# Editing a minibinder against ribosomal RNA small subunit methyltransferase G

The target, ribosomal RNA small subunit methyltransferase G from Parvularculaceae: MVETPHSLTEFVAAFPVSRETSDKIAAFDALFLDWAARLNLVAKSSVEDRWTRHYLDSAQILPLLPKEAKRIVDLGSGGGFPALFLALIDDHPKRHYFLVESIAKKCAFLREVAIKLDLGNVTIINDRIESRPDLRPADVVTARALAGLSKLLAYALPISSVRTMCIFMKGEKAEEELTAASGQWKMDVTRHPSRTHEAATILEIRNIARAR

The starting binder, 75 residues long: MSLEEVVKKAIEKLNKAKTLEEYIKAMDEAEEELKNLTKEEIKELLDFLDKNKEKYSSARSLVVKDLLKELYNEQ

Backbone model:
């Protein structure tokens, strides 16, 4: 069954966190609301449902991250989902999140959150991902709502190693996209149902290579 | 005005902002002024900022660098 928190209290019931982390989420929510009222960080219609559509939607990724994963690269970070939110709630002592976002005003938001909440585990990168093969190796590559699957795979390949796990958060067309990509791509796919939307699928992808 | 002074002025504009509303306005104004630069001038400024990153590493200095990168890629 999908979960639909609409407050901090309901979020914590769905995804238990420490009191310290809960306080950080509350501080993030205030910053997010303030900036989202002035910038297109997310679709305006989704702001009211942010506890489900952005916060829990992001948080559900955390258990999927391998314990040994240290370098997380997020493609098209936007308003910070999933990776800024993951960095906020992640207590892993050695994990670092690299947030790639090409739009300067969105990066201004991401930088402001990182400073005000003292997030030492985040680097904001204002650039196109194609320009940053130096981010290799990524242990995990995350993306939500940036591009179709084949393009995400093309972005991920240059920063991937044999250990790289991609987590691509997809809507109801995930199977269609997998079928379309299979002609150009070899990959190992594990599907995870979303906790926030019955039609959504979280794709775990490993061993990406171009098919001939 | 020198290219260095253009960047310094943009950073000062962002640093003066006390509210979020002022900050958004300052970013818009800085972007509008930086739009007057050629692609070649923007590249020269980006190279300058990279060579002097110890001096220009504050959050608002980085936002000015972000604006320049965005404008460069639009041309």
């Amino acid at each position: 069954m999908v979960e639909t928190p609409h407050s901090l209290t309901e979020f914590v019931a769905a995804f238990p966190v420490s009191r310290e982390t809960s306080d950080k989420i509350a501080a993030f929510d205030a910053l997010f609301l303030d900036w989202a009222a002035r910038l297109n960080l997310v679709a305006k219609s989704s702001v009211e449902d942010r506890w489900t559509r952005h916060y829990l939607d992001s948080a559900q990724i955390l258990p999927l991250l391998p314990k040994e994963a240290k370098r997380i690269v997020d493609l098209g970070s936007g308003g910070g989902f999933p990776a800024l939110f993951l960095a906020l709630i992640d207590d892993h002592p050695k994990r670092h999140y690299f947030l790639v976002e090409s739009i300067a005003k969105k990066c201004a938001f991401l930088r402001e959150v990182a400073i005000k909440l003292d997030l030492g585990n985040v680097t904001i990168i204002n650039d196109r991902i194609e320009s940053r093969p130096d981010l290799r190796p990524a242990d995990v590559v995350t993306a939500r709502a940036l591009a179709g699957l084949s393009k995400l795979l093309a972005y991920a390949l240059p920063i991937s190693s044999v250990r790289t796990m991609c987590i691509f958060m997809k809507g109801e067309k995930a199977e269609e996209e997998l079928t379309a990509a299979s002609g150009q791509w070899k990959m190992d796919v594990t599907r995870h149902p979303s906790r926030t939307h019955e039609a959504a699928t979280i794709l775990e992808i490993r061993n990406i290579a171009r098919a001939r | 005005m020198s290219l260095e002074e253009v960047v310094k002025k943009a950073i000062e504009k962002l640093n003066k902002a006390k509210t979020l509303e002022e900050y958004i306005k300052a970013m818009d104004e800085a972007e509008e002024e930086l739009k007057n630069l050629t692609k070649e001038e923007i590249k020269e400024l980006l190279d300058f900022l990279d060579k002097n990153k110890e001096k220009y590493s504050s959050a608002r200095s980085l936002v000015v660098k972000d604006l320049l990168k965005e404008l460069y890629n639009e041309q």

The binder meets the target with two helices. Its helix 2 lies against the target's Asp34, Trp35, Arg38, Leu39, Lys105 and Ala108, while helix 4 covers the target's Ala104, Ala108, Arg111 and Asn126. All structures and binding effects here are computed, and only experiments could confirm them. Each variant makes one edit to the running best, which begins as the starting binder.

1. Binder Asp66, on helix 4, touches the target's Ala104 and Asn126 and forms a salt bridge with Arg111. What happens with phenylalanine in place of Asp66? Result: Predicted binding is greatly reduced. The ring reaches all three residues, plus target Cys107 and Ala108, but the wider contact apparently cannot make up for the lost charge pair.

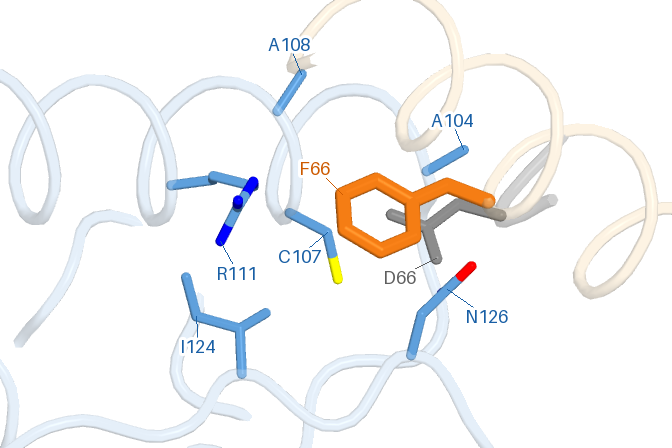
Phenylalanine (orange) in place of binder Asp66 (gray), with target residues including Ala104, Arg111 and Asn126 (blue). Only one of the repeated predictions is pictured each time, with dashes for its possible hydrogen bonds; the text goes by what most predictions agree on, which may be fewer bonds.

2. Binder Lys69, on helix 4, rests against the target's Asn126 and hydrogen-bonds to its backbone. How does aspartate in place of Lys69 fare? Result: The variant is far less likely to bind, by the model. Aspartate only grazes Asn126, probably because it is shorter and cannot donate the hydrogen bond that lysine does.

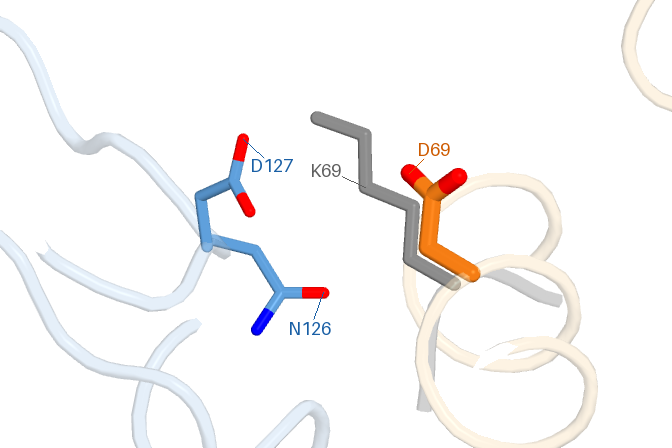
Aspartate in place of binder Lys69, with target Asn126 and Asp127.

3. Binder Ile24, on helix 2, sits against the target's Arg38 and Leu39. What does glutamate in place of Ile24 do? Result: It is predicted to impair binding severely. No reliable bound arrangement emerges, so there are no new contacts to interpret. A charged group may be costly against Leu39, even with an arginine nearby.

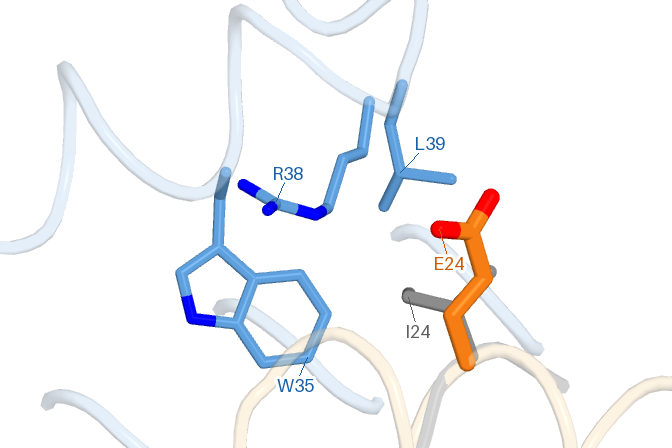
Glutamate in place of binder Ile24, with target Trp35, Arg38 and Leu39.

4. Binder Asn73, on helix 4, just brushes the target's Arg128. Does tyrosine in place of Asn73 make a difference? Result: Predicted binding is essentially unchanged, and the edit is not kept. Tyrosine lies against Arg128 and hydrogen-bonds to target Asp127, but contacts at this edge may be too exposed to water to add much.

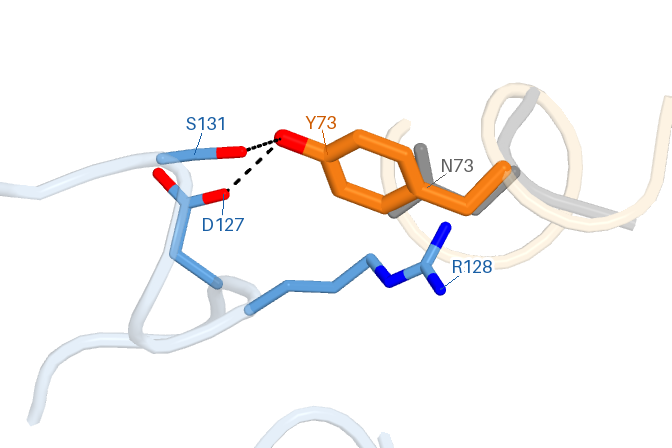
Tyrosine in place of binder Asn73, with target Asp127, Arg128 and Ser131.

5. Binder Ala59, on helix 4, makes only glancing contact with the target's Arg111 and Ile115. What follows from phenylalanine in place of Ala59? Result: Predicted binding is reduced. The ring settles against both residues and target Glu112. These added contacts do not explain the decline.

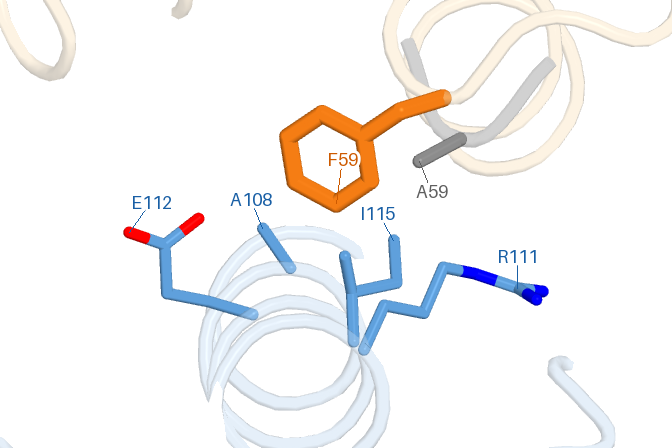
Phenylalanine in place of binder Ala59, with target Arg111, Glu112 and Ile115.

6. Binder Glu70, on helix 4, touches the target's Ala104 and hydrogen-bonds to its backbone. What is the effect of leucine in place of Glu70? Result: By the model, binding becomes much less likely. Leucine touches target Asn126 instead. Other contacts shift: binder Tyr23, Ile24 and Ala59 gain partners, while Met27 leaves target Trp35, and binder Asp66 and Leu67 leave Ala104. The lost hydrogen bond probably helps position helix 4.

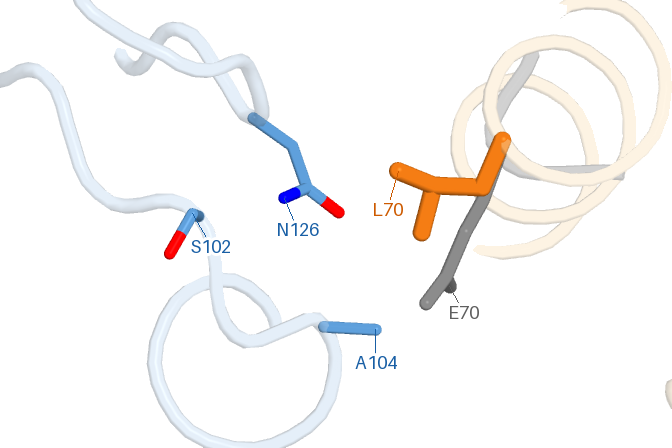
Leucine in place of binder Glu70, with the old binder overlaid on the new pose, near target Ser102, Ala104 and Asn126.

7. Starting again from binder Glu70 and its bond to the backbone of target Ala104, what happens with glutamine in place of Glu70? Result: Predicted binding is improved, and this variant becomes the running best. Glutamine keeps the hydrogen bond, though it sits less snugly against Ala104. A neutral amide may make that bond at a lower cost in shed water than a charged carboxylate.

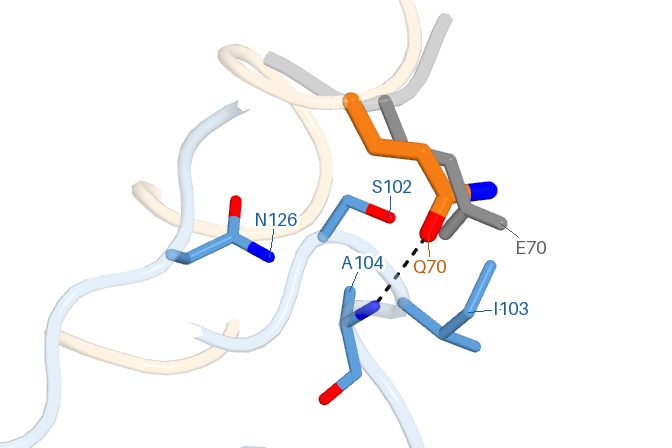
Glutamine in place of binder Glu70, with target Ser102, Ile103 and Ala104.

8. Binder Asp66 still pairs with target Arg111 and touches Ala104 and Asn126. How does histidine in place of Asp66 compare? Result: Predicted binding falls sharply. Histidine touches Ala104 and hydrogen-bonds to Asn126, but loses Arg111. Among other shifts, binder Glu31 pairs with target Lys105. Neither new bond seems to replace the original salt bridge.

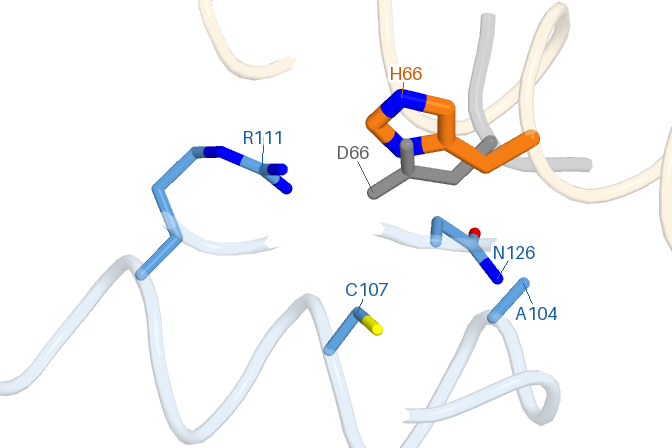
Histidine in place of binder Asp66, with target Ala104, Arg111 and Asn126.

9. Binder Asp50, on helix 3, has no lasting contact with the target. What comes of glutamate in place of Asp50? Result: The variant is about as likely to bind, by the model, so Asp50 stays. Glutamate also finds no regular partner, and the same charge away from the interface presumably changes little.

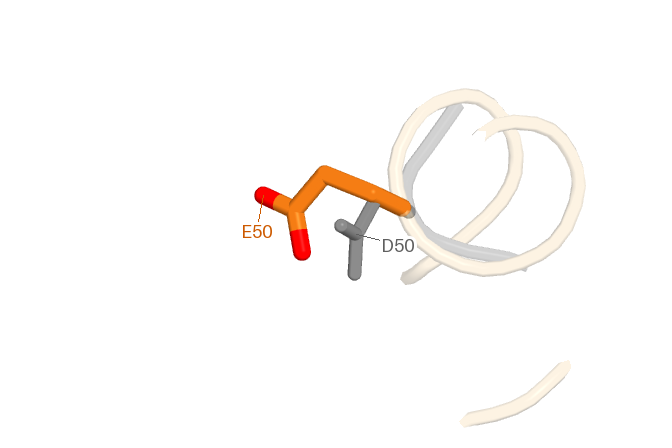
Glutamate in place of binder Asp50, with no target residue near enough to show.

10. What does tyrosine in place of Asp66 do, where the binder's aspartate meets target Ala104, Arg111 and Asn126? Result: It is predicted to impair binding. Tyrosine lies against the target's Ala104, Cys107 and Asn126 but offers Arg111 no negative charge, which is the likely cost.

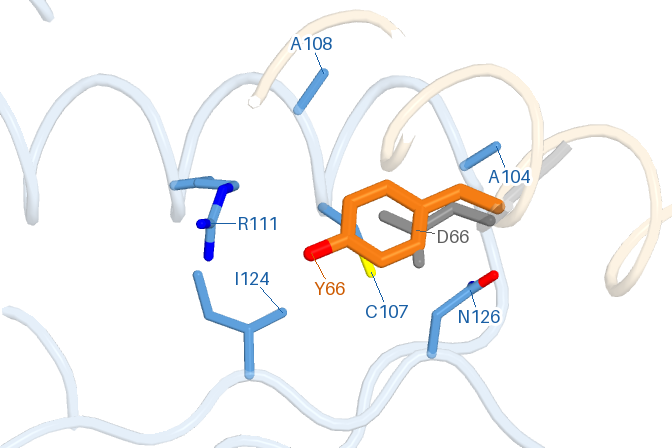
Tyrosine in place of binder Asp66, with target Ala104, Cys107, Arg111 and Asn126.

11. Binder Glu4, on helix 1, does not consistently reach the target. Does reversing its charge, with lysine in place of Glu4, matter? Result: Predicted binding stays about the same, and Glu4 is retained. A few contacts shift elsewhere, but lysine also stays off the target, probably too distant for its charge to count.

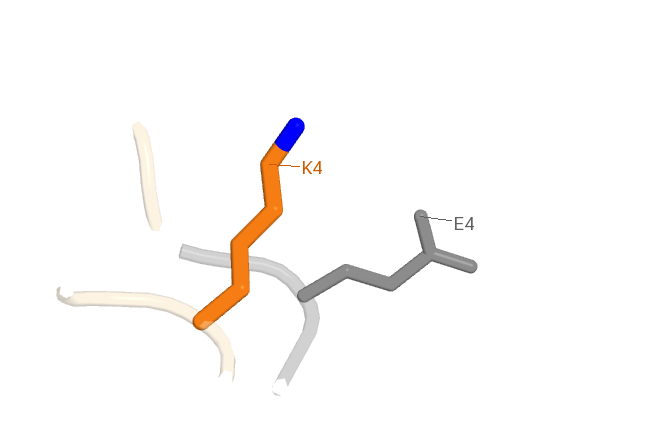
Lysine in place of binder Glu4, with no target residue close enough to appear.

12. In the running best, Met27 on binder helix 2 contacts the target's Trp35 and Ala108. How does isoleucine in place of Met27 fare? Result: The edit is predicted to improve binding and joins Gln70 in the running best. Isoleucine leans on target Lys105 instead. This stiffer side chain may suit the hydrocarbon part of the lysine and lose less freedom on binding, though the contacts alone do not settle the reason.

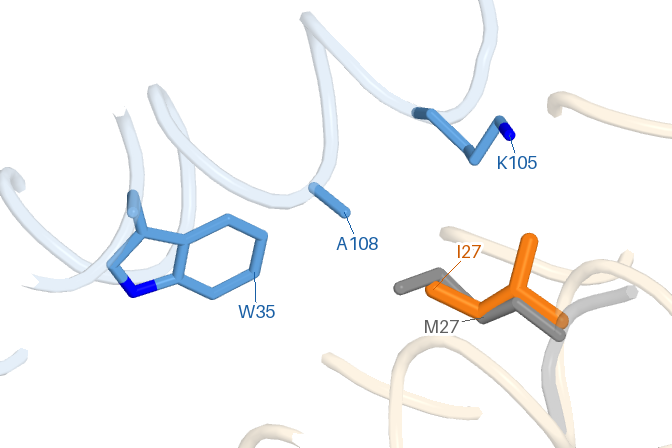
Isoleucine in place of binder Met27, with target Trp35, Lys105 and Ala108.

13. Binder Gln70 hydrogen-bonds to the backbone of target Ala104. What happens with leucine in place of Gln70? Result: Predicted binding is greatly reduced. Leucine touches Ala104 and target Asn126 but cannot make the bond. Binder Asp66 and Leu67 lose Ala104, and binder Lys69 loses its bond to Asn126. As in variant 6, a hydrogen bond here seems to hold the neighbors in position.

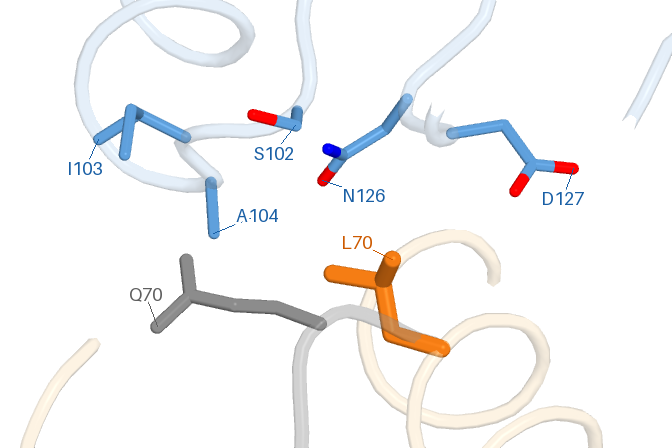
Leucine in place of binder Gln70, with target Ala104, Asn126 and Asp127.

14. Binder Asp66 lies beside target Ala104 and Asn126, bridged to Arg111. What is the effect of valine in place of Asp66? Result: The model makes this variant far less likely to bind. Valine contacts the target's Ala104, Cys107 and Asn126, but the bridge disappears, as does binder Lys69's bond to Asn126. Binder Arg60 pairs with target Glu112, apparently without compensating. Since valine is small, lost charge fits the results at this position better than excess bulk does.

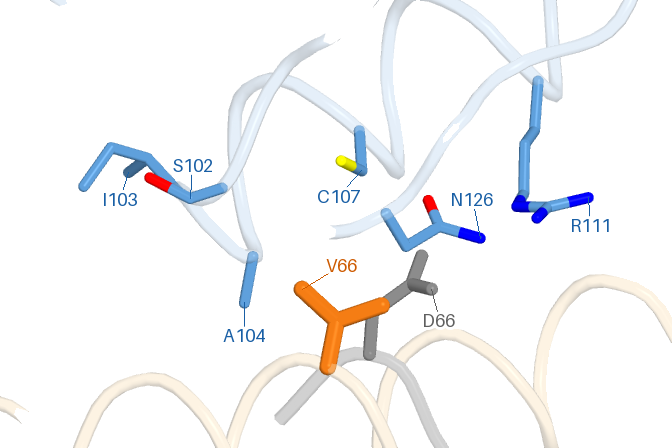
Valine in place of binder Asp66, with target Ala104, Cys107, Arg111 and Asn126.

15. Binder Asp28, on helix 2, forms a salt bridge with target Lys105. What follows from glutamate in place of Asp28? Result: There is no clear change in predicted binding, and Asp28 stays. Glutamate keeps the bridge and also rests along the lysine, suggesting that either length of acid serves.

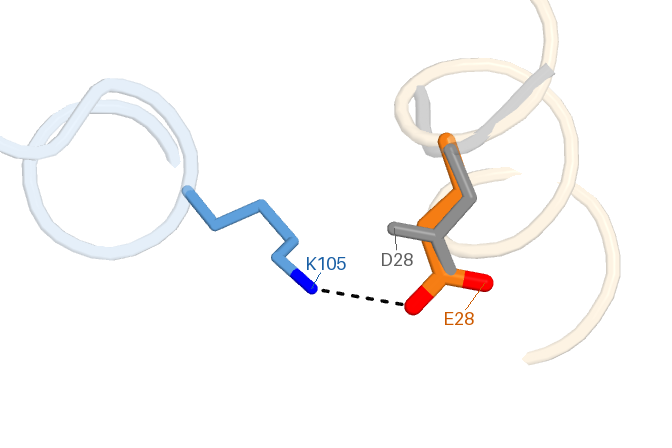
Glutamate in place of binder Asp28, with target Lys105.

16. Binder Leu20, on helix 2, nestles against the target's Asp34, Trp35 and Arg38. How does phenylalanine in place of Leu20 compare? Result: Binding is less likely, by the model. The ring touches the same residues, but binder Ile24 loses target Leu39 and binder Lys69 loses target Asp127. Although new salt bridges form elsewhere, the larger side chain may nudge the binder into a poorer fit.

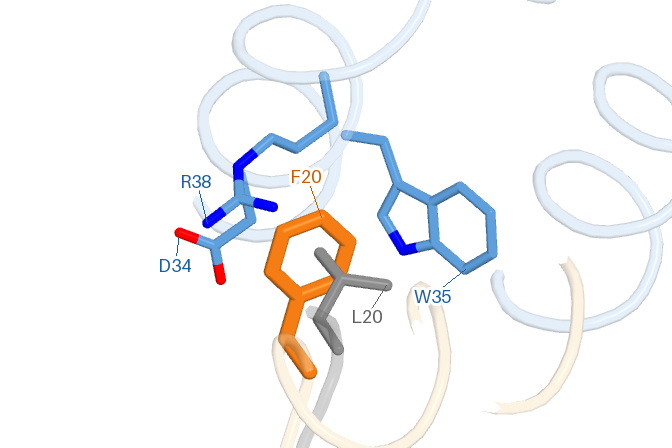
Phenylalanine in place of binder Leu20, with target Asp34, Trp35 and Arg38.

The best design overall is variant 12, carrying glutamine in place of Glu70 and isoleucine in place of Met27. Its predicted binding is greatly improved over the start, and its interface is modelled with confidence.

Its sequence: MSLEEVVKKAIEKLNKAKTLEEYIKAIDEAEEELKNLTKEEIKELLDFLDKNKEKYSSARSLVVKDLLKQLYNEQ

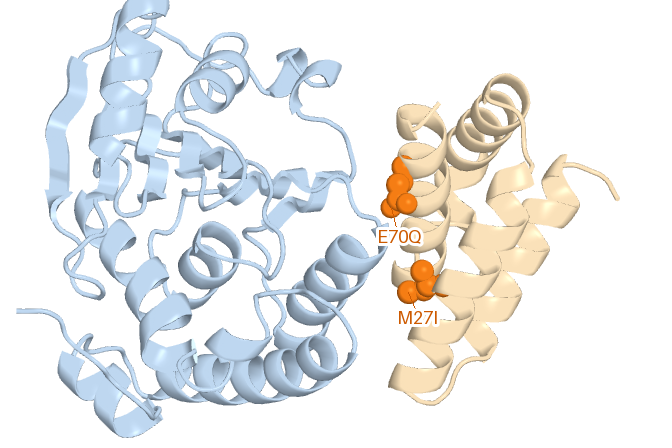
The final complex, with the target pale blue, the binder pale orange, and the edited binder residues Ile27 and Gln70 as orange spheres.

On binder helix 4, the predictions favor specific polar contacts. Position 66 wants aspartate to pair with target Arg111, and position 69 a long hydrogen-bond donor such as lysine for the backbone of target Asn126. In the final design, that lysine also pairs with target Asp127, though it lies near the like-charged Arg132. Position 70 wants a hydrogen-bond partner for the backbone of target Ala104, with glutamine preferred to glutamate. Binder Leu62, Val63 and Leu67 supply nonpolar contact nearby but are untested.

On binder helix 2, the predictions favor medium-sized aliphatic side chains: Leu20 and Ile24 against the target's Trp35 and Arg38, and Ile27 against its Lys105. Either acid at binder position 28 can pair with that lysine. Binder Tyr23, also untested, adds contact with Trp35.

The predictions argue against giving up the charge at binder position 66, and against an acid at 24 or 69, leucine at 70, or phenylalanine at 20 or 59. The edits tried at 4, 50 and 73 make little difference. At this site, extra contact alone does not improve predicted binding, least of all when it costs the Arg111 salt bridge or a backbone hydrogen bond.